# Shaping a nanobody against a Saganbacteria protein

The starting design is a 119-residue nanobody that rests its CDR3 loop against helices of its target, nucleoid-associated protein A2290_00525 from Saganbacteria. Nothing here comes from an assay: all structures and effects on binding are computed.

Target: MVFGNLGNMGNMMKQAMEMQKNLKRIKDELKHARYDSEEGGVSVVVNGDMEIQEIKIPTGIDERRLEDTVKKAVNKALKKAKDDAAGKLKNITGGMSIPGLT

Starting design: QVQLVESGGGLVQAGGSLRLSCAASGSVDLLLSMGWYRQAPGKQRELVAAITSGGRTNYADSVKGRFTISRDNAKNTVYLQMNSLKPGDTAVYYCNLGGISDYTLVTYWGQGTQVTVSS

This is the structural model for those sequences.
Amino acid sequence: MVFGNLGNMGNMMKQAMEMQKNLKRIKDELKHARYDSEEGGVSVVVNGDMEIQEIKIPTGIDERRLEDTVKKAVNKALKKAKDDAAGKLKNITGGMSIPGLT
Amino acid sequence: QVQLVESGGGLVQAGGSLRLSCAASGSVDLLLSMGWYRQAPGKQRELVAAITSGGRTNYADSVKGRFTISRDNAKNTVYLQMNSLKPGDTAVYYCNLGGISDYTLVTYWGQGTQVTVSS
């Protein structure tokens, strides 16, 4: 009885394809997004794939604190990236139904 | 990478009750919806009930008022409380889960649990 279910399945498949298209768009946006941070003069840029794009360390920085400062800057940039990704996924998935599970 | 473990099926007299459980194990980034389908011999698989992560429910007309779906998001588990069971509810019940893994829609099916309602 394929034809009896095609109407609902067709609409659900269309919704699933649109959601997948939106997820791909968000993934591409996040990959190209830049999230910057600064800590103790050290600046870091990451993208939405959690890849570090840039680390700048100024001359004259206190070497005794350098490792901790870089760690803090990296984690701060990564937190911005994680928060933005979570927000985007929340916006797209609010009210969403997976095919057959509305 | 997700496995669905169904439990709670069995044989019950008409008018009786059963509670189905389905626990998802493994990892998925975001669970969006969970639910139950059923398939009786010689019939197509049909939706019974579904629930979204926000708690919105959807029921087949044939089970409204008798079945209640709920979920425990902390345990990634969905429950189906089936009351006032009728012989027509006899079927294999399948857990279904929809979610997102690595920005991709994913769906998973359980192996099924038999529910038999005798007169």

Numbering is sequential along each chain, without antibody conventions. In CDR3, Ile100, Tyr103 and Leu105 cover a largely hydrophobic helical surface, and Asp102 forms a salt bridge with target Lys27. CDR1 and CDR2 reach toward the target's C-terminal tail. Each mutant is built on, and compared with, the best design so far, called the reference.

## Mutant 1

Is binding preserved, improved or reduced following Arg56Ser + Asp102Gly?

Prediction: Reduced. In CDR2, Arg56 hydrogen-bonds to the backbone of target Gly95, while Asp102 pairs with target Lys27. Neither short replacement keeps a steady contact, and the binder moves. Either loss could be responsible.

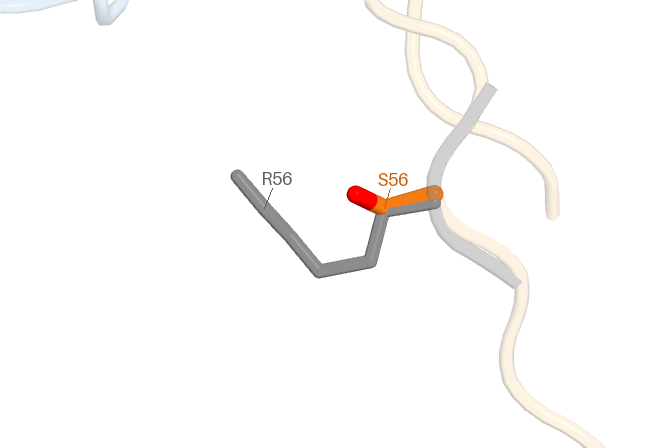
Arg56Ser, with the old binder overlaid on the new pose, shows the old side chain gray and the new orange; target residues, blue in these close-ups, are too distant to draw. In every panel, a dashed line is a polar contact in that particular model; the text follows the consensus of the predictions, so the two can differ.

## Mutant 2

How does Tyr103Ile compare with the reference in affinity?

Prediction: It falls far short. Tyr103 lies against target Lys27, Leu30 and Leu89, its backbone hydrogen-bonded to target Gln20. With isoleucine, no reliable complex emerges, suggesting that a smaller, branched side chain cannot replace the ring.

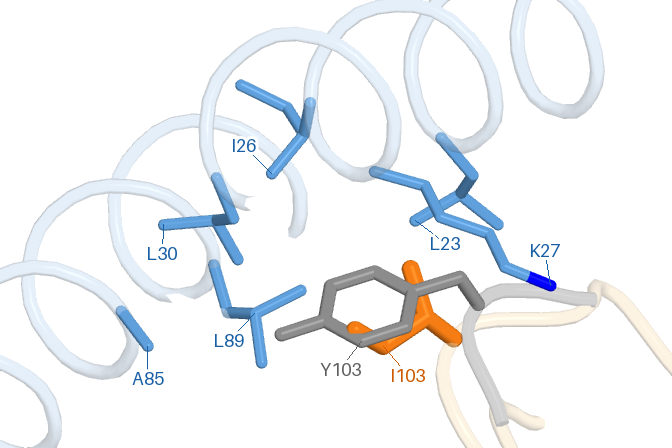
Tyr103Ile beside target Leu23, Lys27, Leu30 and Leu89.

## Mutant 3

What would you expect Gly98His to do to binding strength?

Prediction: Probably strengthen it. Gly98, in CDR3, only grazes target Leu101. Histidine supplies a ring that rests on target Pro99, plausibly filling empty space, and the repositioned binder brings Thr52 against target Leu101. This becomes the reference.

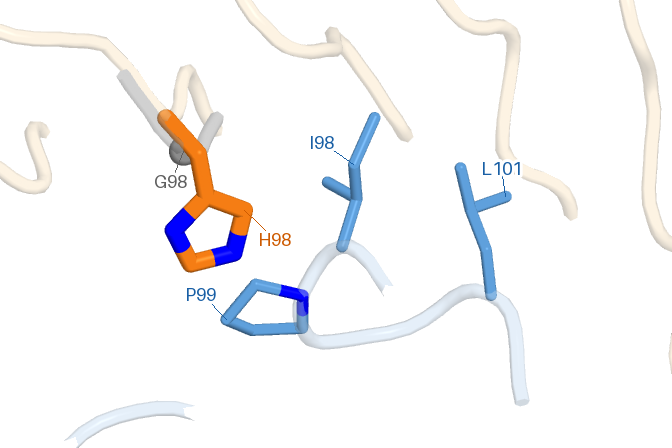
Gly98His with target Ile98, Pro99 and Leu101.

## Mutant 4

Does Ser33Phe leave the target bound more firmly?

Prediction: No, much less firmly. Ser33, in CDR1, brushes target Ile98, Pro99 and Leu101. Phenylalanine yields no dependable binding arrangement, perhaps because its bulk crowds the tail.

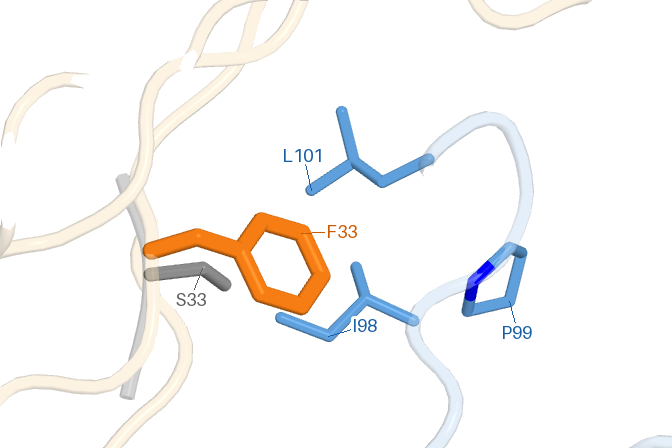
Ser33Phe near target Ile98, Pro99 and Leu101.

## Mutant 5

If you tried Thr104Tyr, what outcome would you anticipate?

Prediction: Essentially no change. Both residues at this CDR3 position merely skim target Gln20 and Leu23. Elsewhere, new contacts with target methionines appear to offset losses that include Asp102's salt bridge. Thr104 stays.

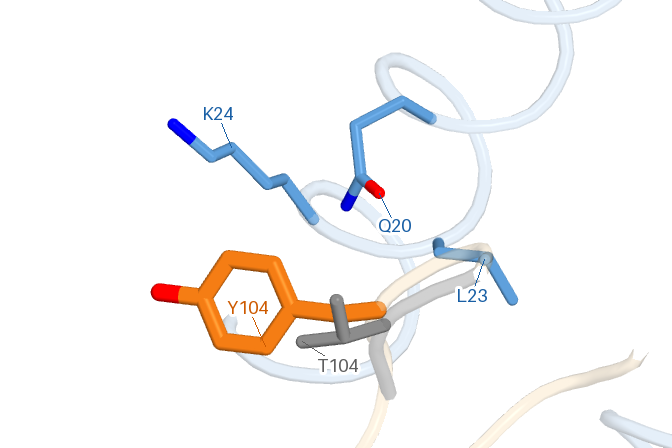
Thr104Tyr alongside target Gln20, Leu23 and Lys24.

## Mutant 6

Does Leu30Val + Leu105Ser preserve, improve or reduce binding?

Prediction: It reduces binding. In CDR1, Val30 keeps target Leu89 but loses Thr93. Ser105 retains the backbone hydrogen bond to target Gln20 but gives up leucine's contacts with Ala16, Met19 and Leu23. Uncovering that greasy patch is a plausible cost, though neither mutation is tried alone.

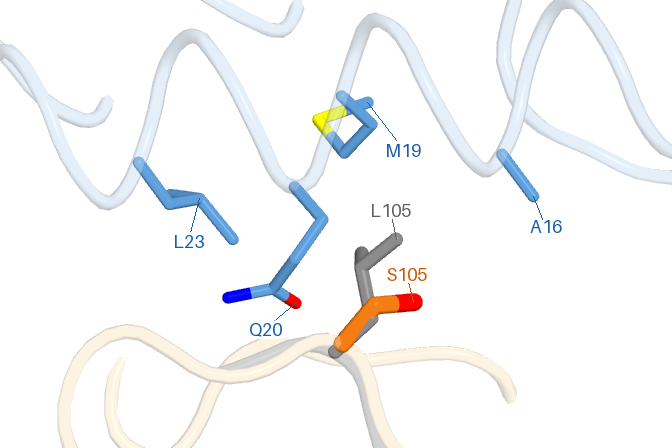
Leu105Ser facing target Ala16, Met19, Gln20 and Leu23.

## Mutant 7

How does the affinity of Thr52Val + Tyr103Pro compare with the reference's?

Prediction: It is far weaker, with no convincing complex. Thr52, in CDR2, touches target Ile98 and Leu101, and valine removes its hydroxyl. Proline removes both the aromatic ring and the backbone NH at 103. Mutant 2 makes proline the likelier culprit, without clearing valine.

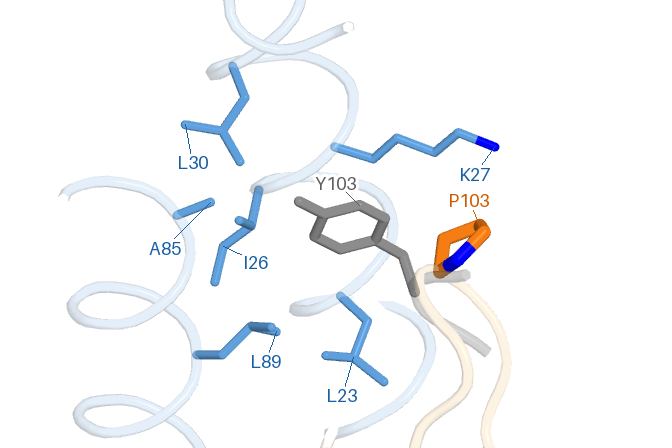
Tyr103Pro, overlaid on the earlier pose, with target Leu23, Lys27 and Leu89.

## Mutant 8

What, if anything, would Leu30Ile do to binding?

Prediction: Probably nothing. Isoleucine, similarly sized and hydrophobic, keeps target Leu89 and loses Thr93, so that second contact seems dispensable. The binder retains Leu30.

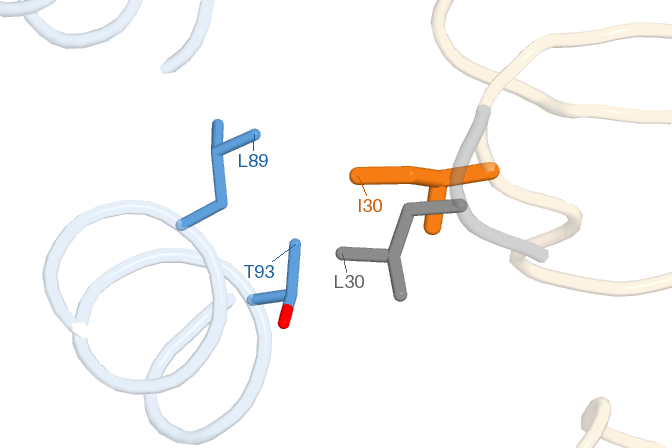
Leu30Ile next to target Leu89 and Thr93.

## Mutant 9

Is the target held more firmly with Tyr103Trp?

Prediction: Yes, more firmly. Tryptophan keeps the backbone bond to target Gln20 and tyrosine's contacts with Leu23, Ile26, Lys27, Leu30 and Leu89, then extends to Ala85 and Lys88. Its broader ring probably fills the space between the helices better. The binder's framework also gains contacts, while Asp102's salt bridge disappears. Trp103 carries forward.

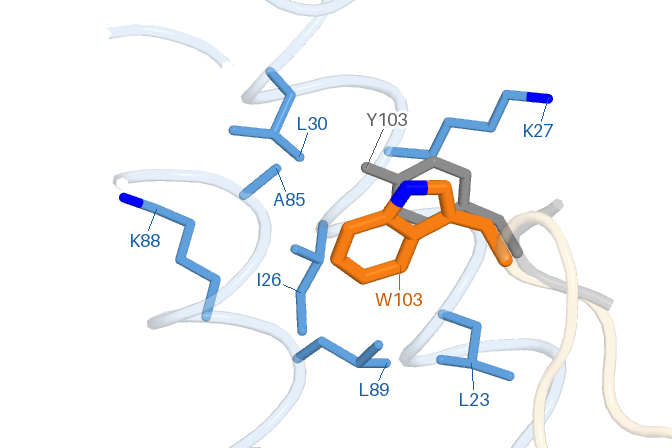
Tyr103Trp among target Leu23, Ile26, Ala85, Lys88 and Leu89.

## Mutant 10

What outcome would you anticipate from Thr52Tyr?

Prediction: Little change. The larger residue trades target Ile98 and Leu101 for Thr102. As the binder resettles, Asp102 regains its salt bridge but framework contacts with target Asn8 and Met9 vanish, an apparently even exchange. Thr52 stays.

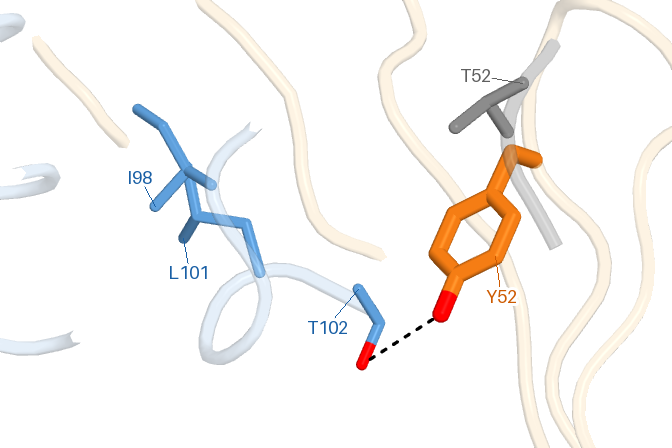
Thr52Tyr with target Ile98, Leu101 and Thr102.

## Mutant 11

Is binding preserved, improved or reduced following Asn58Tyr?

Prediction: Preserved. Asn58, in CDR2, hydrogen-bonds to the backbone of target Gly100 and touches Leu101. Tyrosine leans on target Pro99 instead, and in the altered arrangement the binder's Ser33 takes over the Gly100 bond, possibly compensating. Asn58 stays.

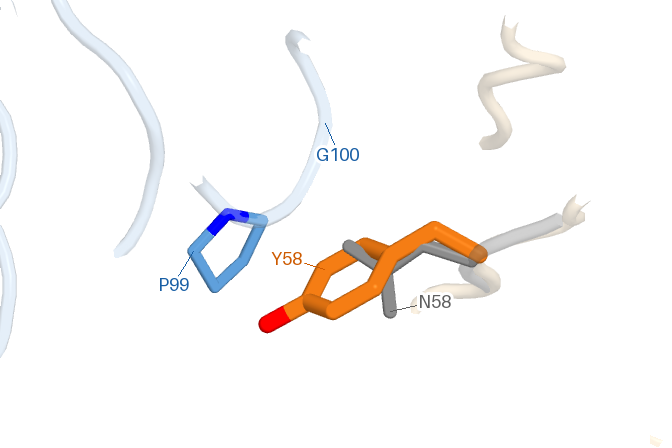
Asn58Tyr near target Pro99 and Gly100, with the old binder overlaid on the new pose.

## Mutant 12

How does Leu32Val + Ser33Ala compare with the reference in affinity?

Prediction: It falls well short. The binder shifts, and CDR1 position 32 exchanges target Met19 for Ile98. Alanine lacks the hydroxyl with which serine can bond to the backbone of target Pro99, and only grazes Leu101. That loss may matter, but the two mutations cannot be separated.

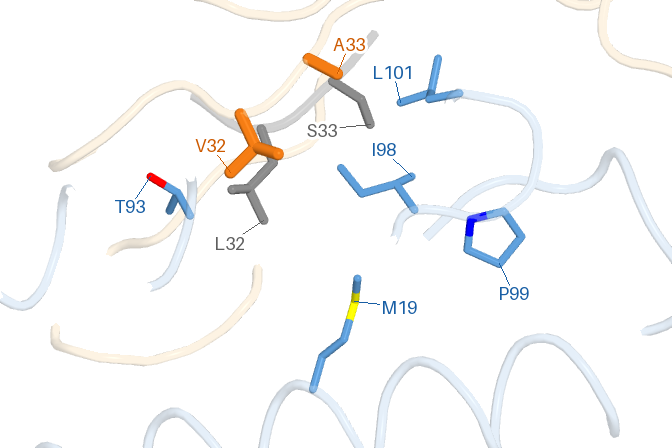
Leu32Val + Ser33Ala with target Met19, Ile98, Pro99 and Leu101.

## Mutant 13

What would you expect Thr52Asn + Ile100Val to do to binding?

Prediction: Probably strengthen it. Asn52 leaves target Ile98 and Leu101 to hydrogen-bond with the backbone of Thr102, while Val100 keeps isoleucine's contacts with target Leu23 and Leu89. The binder settles differently, Ser33 bonding to target Leu101's backbone and Arg56 to target Ser97. A better fit to the tail may explain the gain, though neither mutation is isolated. Both enter the reference.

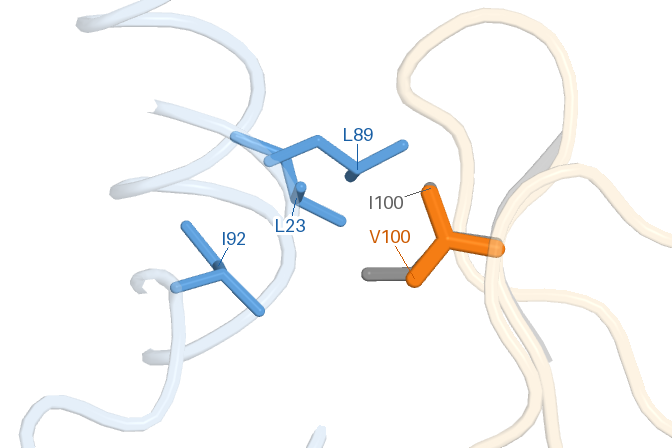
Ile100Val against target Leu23, Leu89 and Ile92.

## Mutant 14

Does Trp103Phe leave the target bound more firmly?

Prediction: No, far less firmly. Phenylalanine keeps most of tryptophan's contacts but misses target Ala85, and the displaced binder loses the tail bonds from Ser33 and Asn52. Ring size seems important, although the local change hardly explains so large a drop.

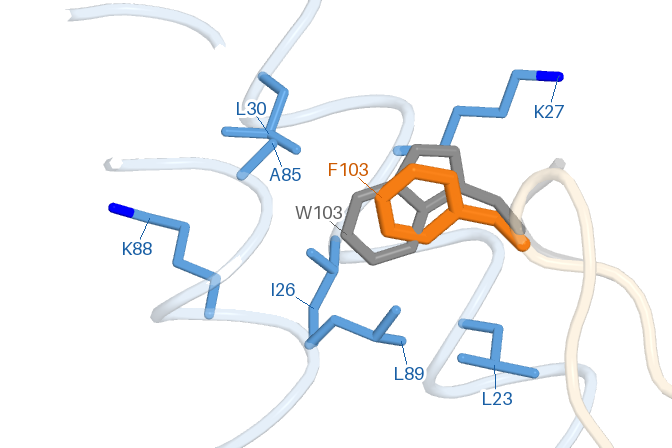
Trp103Phe among target Leu23, Ile26, Ala85 and Leu89.

## Mutant 15

If you tried Arg56Leu, what would you anticipate?

Prediction: A decline. Leucine cannot make arginine's hydrogen bond to target Ser97 and only brushes Leu101. The binder moves, and Asn52 lets go of target Thr102. Together with mutant 1, this suggests that a long, polar side chain suits position 56.

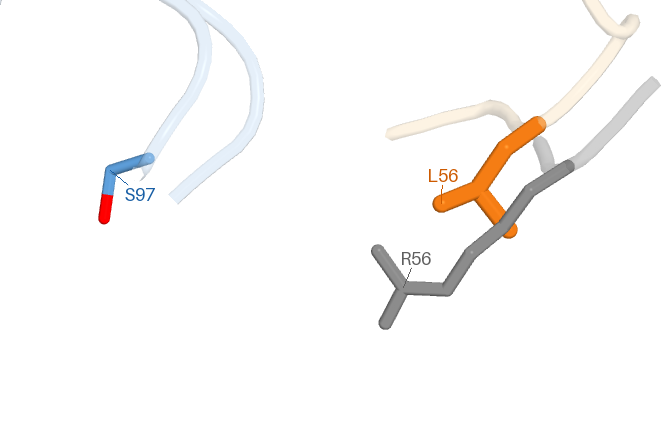
Arg56Leu near target Ser97.

## Mutant 16

Does Asn52Asp preserve, improve or reduce binding?

Prediction: It preserves binding. Aspartate drops the bond to target Thr102 and lies against Ile98 and Leu101, while the binder's Ser33 switches to target Pro99. Arg56's bond also goes, so the tail apparently accepts several arrangements, with neither lost bond essential. Asn52 stays.

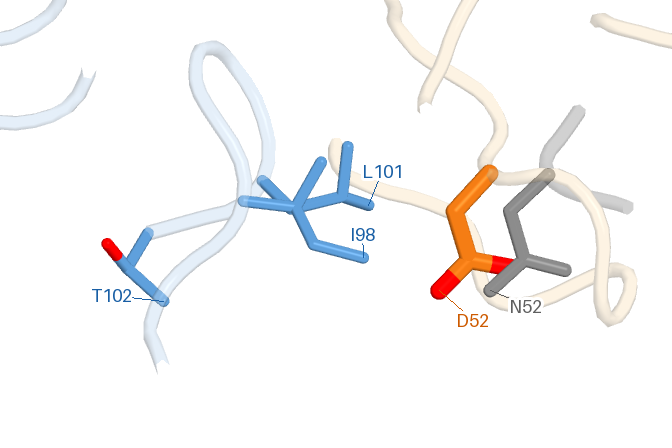
Asn52Asp with target Ile98, Leu101 and Thr102.

## What this target wants

The best design overall is mutant 13, carrying Thr52Asn + Gly98His + Ile100Val + Tyr103Trp. It is predicted to bind far better than the start, with a confidently modelled interface.

Final design: QVQLVESGGGLVQAGGSLRLSCAASGSVDLLLSMGWYRQAPGKQRELVAAINSGGRTNYADSVKGRFTISRDNAKNTVYLQMNSLKPGDTAVYYCNLHGVSDWTLVTYWGQGTQVTVSS

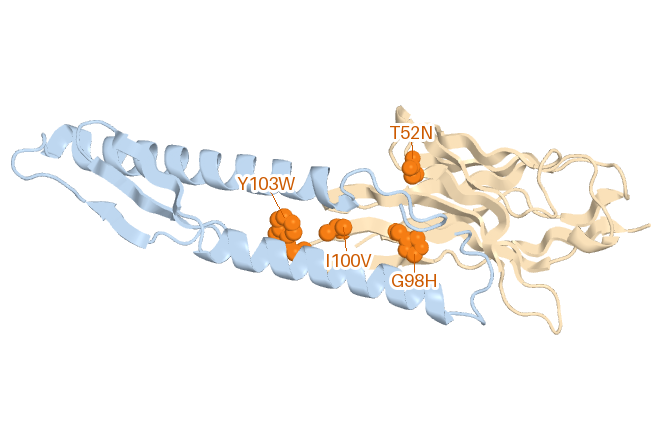
The whole final complex, target pale blue and binder pale orange, with side chains that differ from the start as orange spheres.

On the helices, the predictions favor a large aromatic anchor at binder position 103, with tryptophan the best tried, spanning target Leu23, Ile26, Leu30, Ala85 and Leu89. Aliphatic side chains at binder positions 30, 100 and 105 extend the hydrophobic cover, and the backbones of 103 and 105 hydrogen-bond to target Gln20.

Along the tail, they favor polar binder residues: His98, which finally bonds to target Gly100's backbone and touches Leu101, a small Ser33 and a long Arg56. Binder positions 52, 58 and 104 tolerate variety, and the salt bridge to target Lys27 appears optional.

The predictions argue against a smaller residue at 103, bulk at 33 and leucine at 56. Shortening Leu105, or Leu32 and Ser33, also looks risky, although that evidence comes only from paired mutations.